Student: The target is the Mrr-like N-terminal domain-containing restriction system protein from Candidatus Muproteobacteria, possibly just one domain of it.

Target sequence: MNERRFVKQYAKSLSGGPKKFVAILAYLAKGDTSKEVSLNEIEQLWNRTSSKALLGMKFNRFFPTTAKEHGWVNSRKRGLYSLDRSWKDIFSND

Starting minibinder, 69 residues: SLEDQVRRAVRAAGFPDDAIIPALFPAFRLLAQARRRAGGGRRFTRGERRRLDARIVRETIPEIARLSQ

Where does the binder sit?

Tutor: On a mostly helical site, where the target's Met1, Phe6, Tyr10, Ala23, Ala26, Trp87 and Phe91 offer hydrophobic surface. The binder meets it mainly with helix 2. Every structure here, and every gain, loss or lack of change, is computed rather than measured.

Student: Could P26H, in helix 2, cost the binder some of its grip?

Tutor: No, the predicted grip tightens greatly. Pro26 rests against the target's Tyr10; His26 keeps that contact and adds a hydrogen bond to it. The binder's Ile21 and Phe25 also gain contacts. Removing a proline, which fits poorly within helices, may be part of the benefit. This becomes the running best.

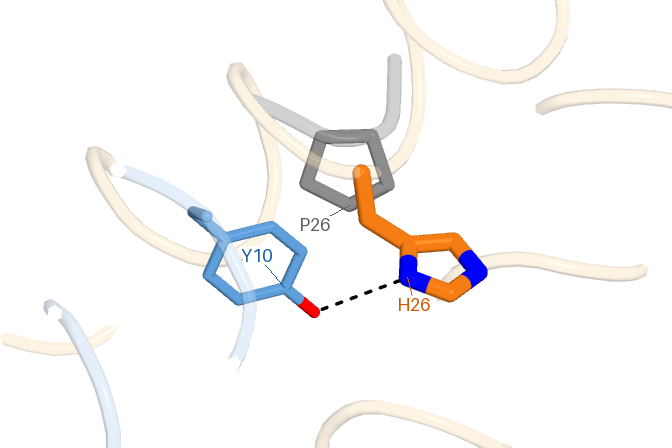
P26H beside the target's Tyr10, with the old side chain gray, the new one orange and the target blue. Throughout, dashed lines are the polar contacts of just the one model drawn; the text follows the consensus of the predictions, so the two can differ.

Student: Would swapping the running best for the F25W candidate improve our hit?

Tutor: No, it's a large predicted setback. Phe25, in helix 2, lies against the target's Phe6, Tyr10, Ala23, Ala26, Trp87, Ile90 and Phe91. Tryptophan reaches Leu14 but loses Ala26 and Ile90, suggesting that it is too bulky to sit the same way in this pocket.

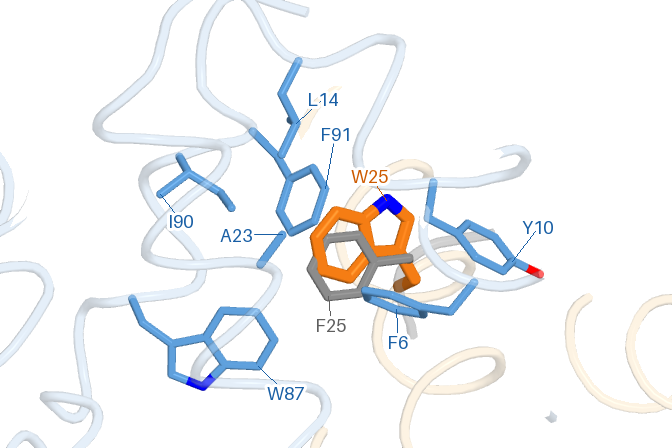
F25W among the target's Phe6, Tyr10, Leu14, Ala23, Trp87, Ile90 and Phe91.

Student: Does P22F weaken binding?

Tutor: No, it is predicted to strengthen it. Pro22, in helix 2, touches the target's Met1 and Phe6. Phenylalanine keeps both, extends to Arg5 and Tyr10, and hydrogen-bonds to Tyr10 through its backbone. The ring probably covers hydrophobic surface that proline cannot reach. The running best now carries P26H+P22F.

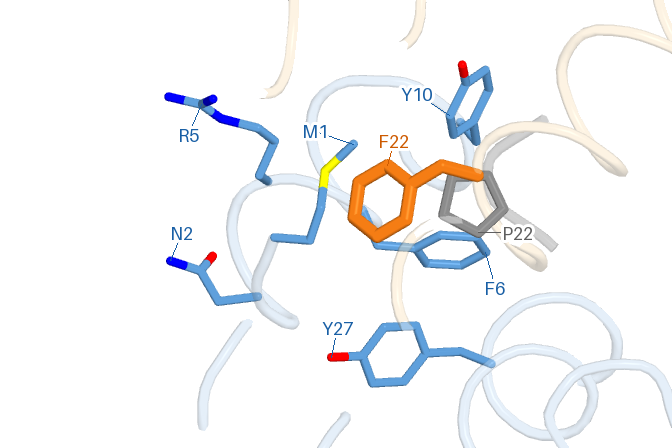
P22F with the target's Met1, Arg5, Phe6 and Tyr10.

Student: Should I expect E59A to leave binding intact, or change it?

Tutor: Expect it to stay intact. Neither glutamate nor alanine makes lasting contact with the target from this helix 3 position, so the charge seems dispensable. The substitution isn't kept.

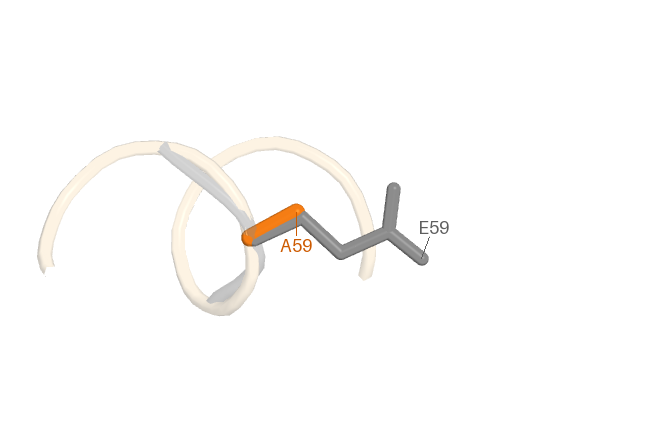
E59A, with no target residue near enough to draw.

Student: So if I introduce F28Q, does binding go down?

Tutor: No, predicted binding holds steady. Phe28, in helix 2, leans on the target's Trp87, Lys88 and Phe91. Glutamine retains the last two, so an aromatic ring appears unnecessary here. With nothing gained, Phe28 stays.

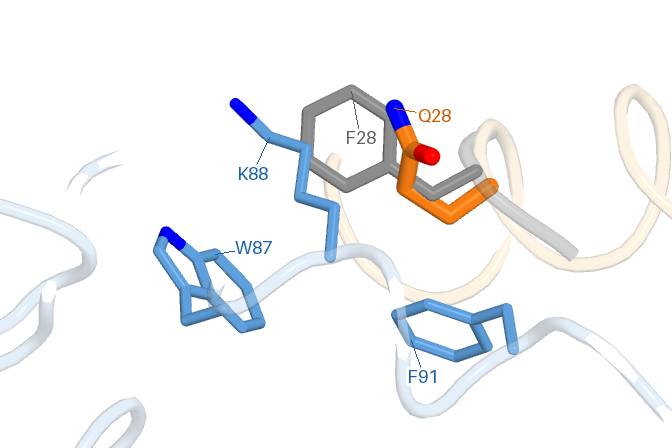
F28Q beside the target's Trp87, Lys88 and Phe91.

Student: Could L67Q loosen the binder's grip?

Tutor: No, the modelled grip stays as before. Leu67, in helix 3, touches the target's Met1, Arg5, Gln9 and Tyr10. Glutamine keeps the Gln9 contact and a backbone hydrogen bond to Arg5, and trades the other packing for a hydrogen bond to Tyr10. The exchange may simply break even, and the running best is unchanged.

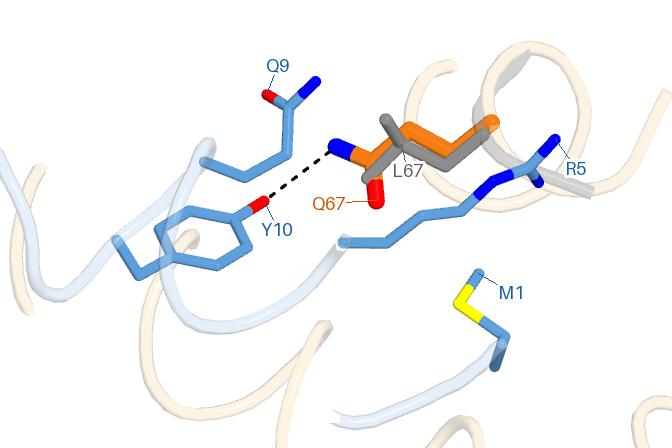
L67Q with the target's Met1, Arg5, Gln9 and Tyr10.

Student: Would the F22Y candidate improve on the running best?

Tutor: No, the prediction is a setback. Tyrosine touches the same target residues, and gains hydrogen bonds to the backbone of Asn2 and Phe6 while losing the one to Tyr10. Perhaps burying its hydroxyl costs more than the new bonds repay.

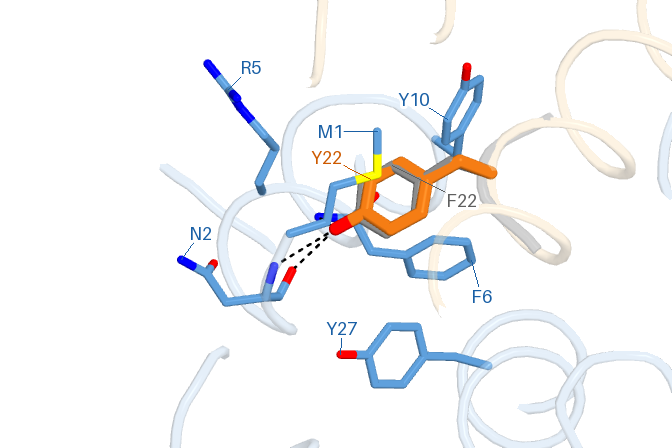
F22Y near the target's Met1, Asn2, Arg5, Phe6 and Tyr10.

Student: Does F25Y weaken binding?

Tutor: Yes, computed binding weakens. Tyrosine keeps most of phenylalanine's partners but, like tryptophan, loses the target's Ala26. A new hydrogen bond from the binder's Arg66 to the target's Gln9 doesn't make up the difference. Both replacements suggest a snug pocket with little room beyond a plain phenyl ring.

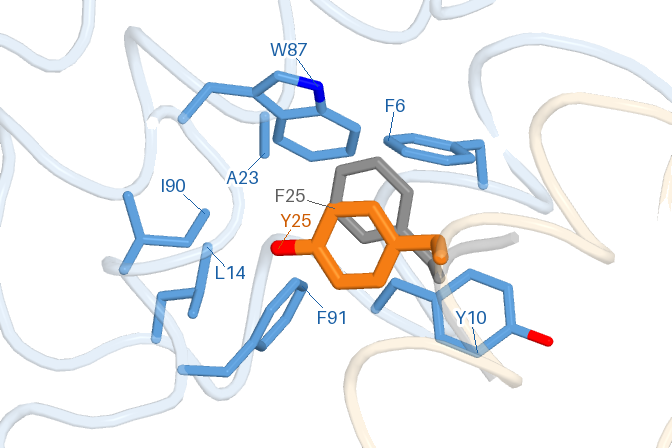
F25Y among the target's Phe6, Tyr10, Ala23, Trp87 and Phe91.

Student: Should I expect R36F to change binding, or leave it intact?

Tutor: Leave it intact, by the prediction. Arg36, in helix 2, hydrogen-bonds to the backbone of the target's Phe91, whereas phenylalanine finds no stable partner. That bond apparently contributes little. Arg36 remains.

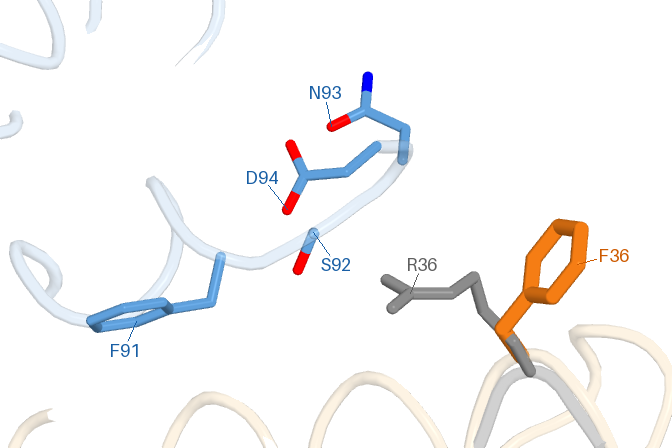
R36F near the target's Phe91, Ser92, Asn93 and Asp94.

Student: So if I introduce F28Y, does binding drop?

Tutor: No, it is expected to hold steady. Tyrosine meets the target's Trp87, Lys88 and Phe91 just as phenylalanine does. This position seems to accommodate a hydroxyl, unlike binder positions 22 and 25, but the running best stands.

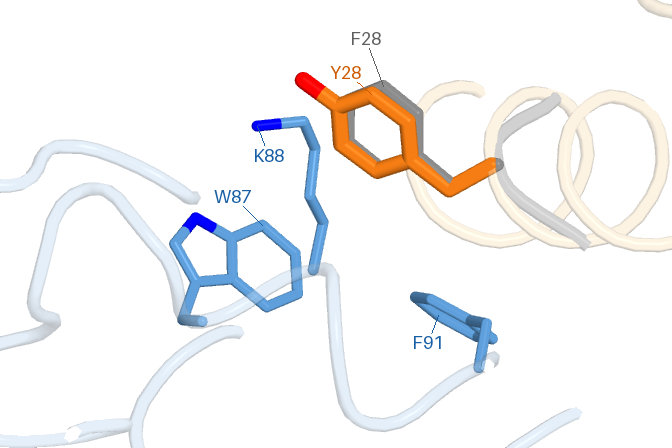
F28Y beside the target's Trp87, Lys88 and Phe91.

Student: Could H26Y cost the binder some grip?

Tutor: No, the computed grip is about the same, and His26 stays. Both rings lie against the target's Tyr10, and in the running best histidine no longer hydrogen-bonds to it. That suggests the value of this position lies in having a ring there, or in being rid of proline, more than in that bond.

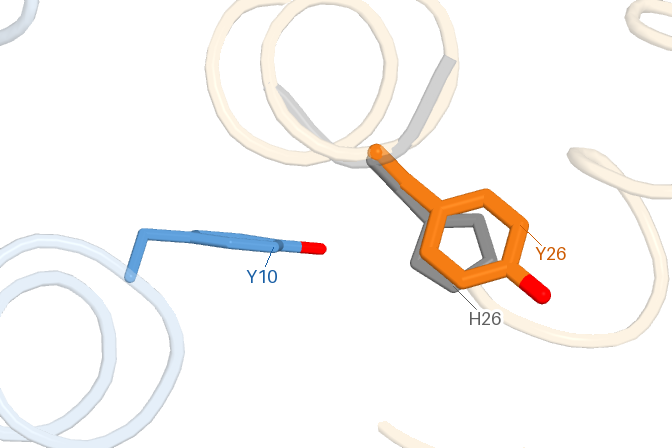
H26Y next to the target's Tyr10.

Student: Would switching to the R29Q candidate improve our hit?

Tutor: No, it's predicted to be a lateral change, and isn't carried forward. Arg29, in helix 2, contacts the target's Tyr10 and Phe91 and hydrogen-bonds to the Gln9 backbone. Glutamine preserves only the packing, so neither the charge nor that bond looks essential.

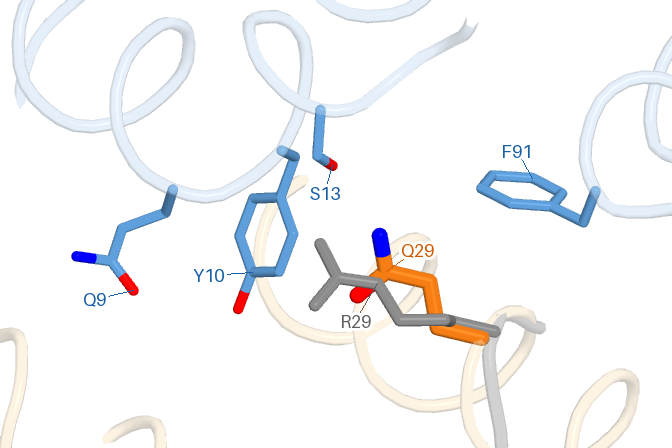
R29Q with the target's Gln9, Tyr10, Ser13 and Phe91.

Student: Does F28L weaken binding?

Tutor: No, modelled binding looks unaffected. Leucine keeps phenylalanine's contacts with the target's Trp87, Lys88 and Phe91, and the binder's Leu24 now reaches Trp87 too. Position 28 thus accepts aliphatic, aromatic and polar side chains, though none displaces Phe28.

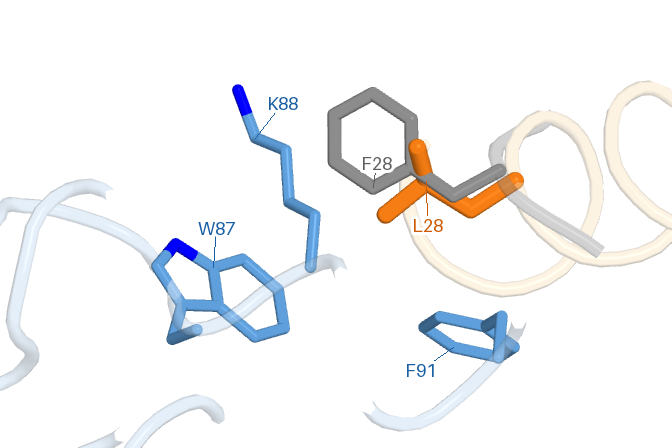
F28L beside the target's Trp87, Lys88 and Phe91.

Student: Should I expect P62A to leave binding intact, or alter it?

Tutor: Expect it intact, with the running best unchanged. Neither residue holds a contact with the target from this spot in helix 3. Removing a helical proline evidently isn't always enough to help; those at binder positions 22 and 26 face the target.

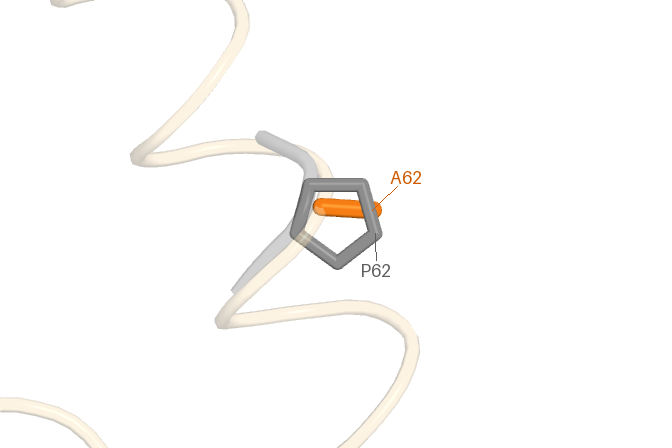
P62A, with no target residue close enough to show.

Student: So if I introduce R36W, does binding go down?

Tutor: No, it holds steady in the prediction. Arginine's hydrogen bond to the target's Phe91 backbone disappears, and tryptophan only grazes Asn93. As with phenylalanine, a large ring seems to find little to settle against, so it isn't adopted.

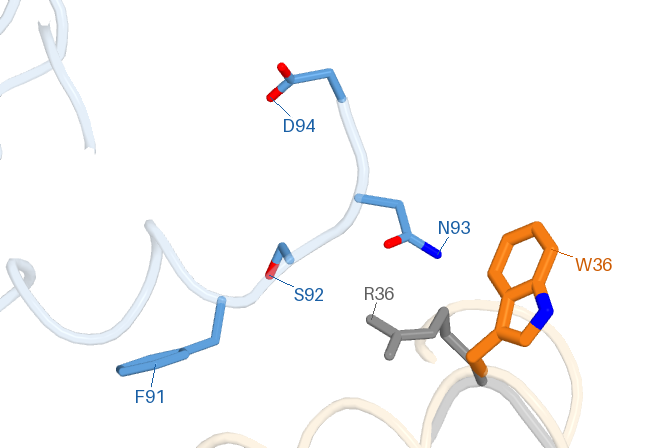
R36W near the target's Phe91, Ser92, Asn93 and Asp94.

Student: Could I64A cost the binder some of its grip?

Tutor: Yes, the predicted grip loosens. Ile64, in helix 3, touches the target's Met1, and alanine falls short. The binder's Ala19, Phe22 and Leu67 lose Met1 as well, so isoleucine probably supports a hydrophobic cluster around it. New polar contacts with the target's Lys30 and Gly31 don't compensate.

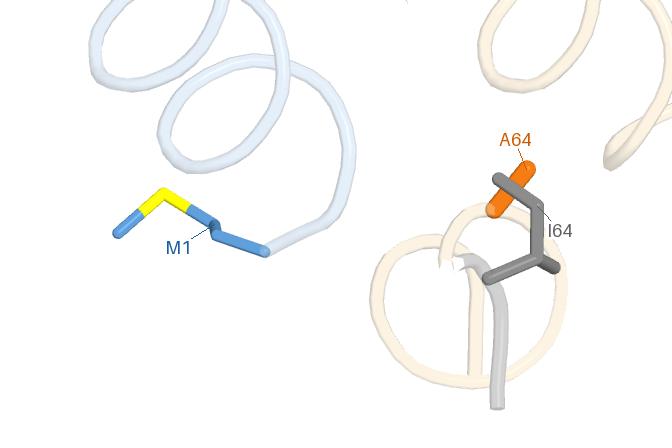
I64A beside the target's Met1.

Student: Which design comes out best overall?

Tutor: P26H+P22F, which is predicted to bind far better than the start and has a confidently modelled interface.

Its sequence: SLEDQVRRAVRAAGFPDDAIIFALFHAFRLLAQARRRAGGGRRFTRGERRRLDARIVRETIPEIARLSQ

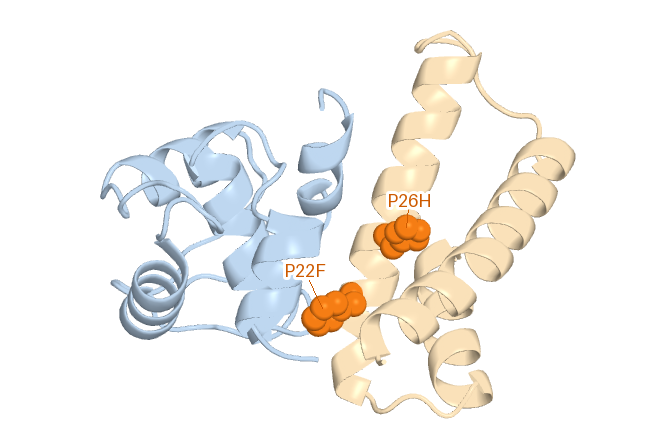
The final complex, with the target pale blue, the binder pale orange and the P26H+P22F side chains as orange spheres.

Student: What does this target want from a binder?

Tutor: The predictions favor phenylalanine at binder position 25, in the pocket lined by the target's Phe6, Tyr10, Ala23, Ala26, Trp87 and Phe91, and another at position 22, across Met1, Arg5, Phe6 and Tyr10. At position 26 they favor histidine or tyrosine against the target's Tyr10, and at 64 a hydrophobic side chain, such as isoleucine, long enough to reach its Met1.

Binder positions 28, 29, 36, 59, 62 and 67 tolerate the single substitutions tried, without benefit. The predictions argue against proline at 22 or 26, tyrosine at 22 or 25, tryptophan at 25, and trimming 64 to alanine.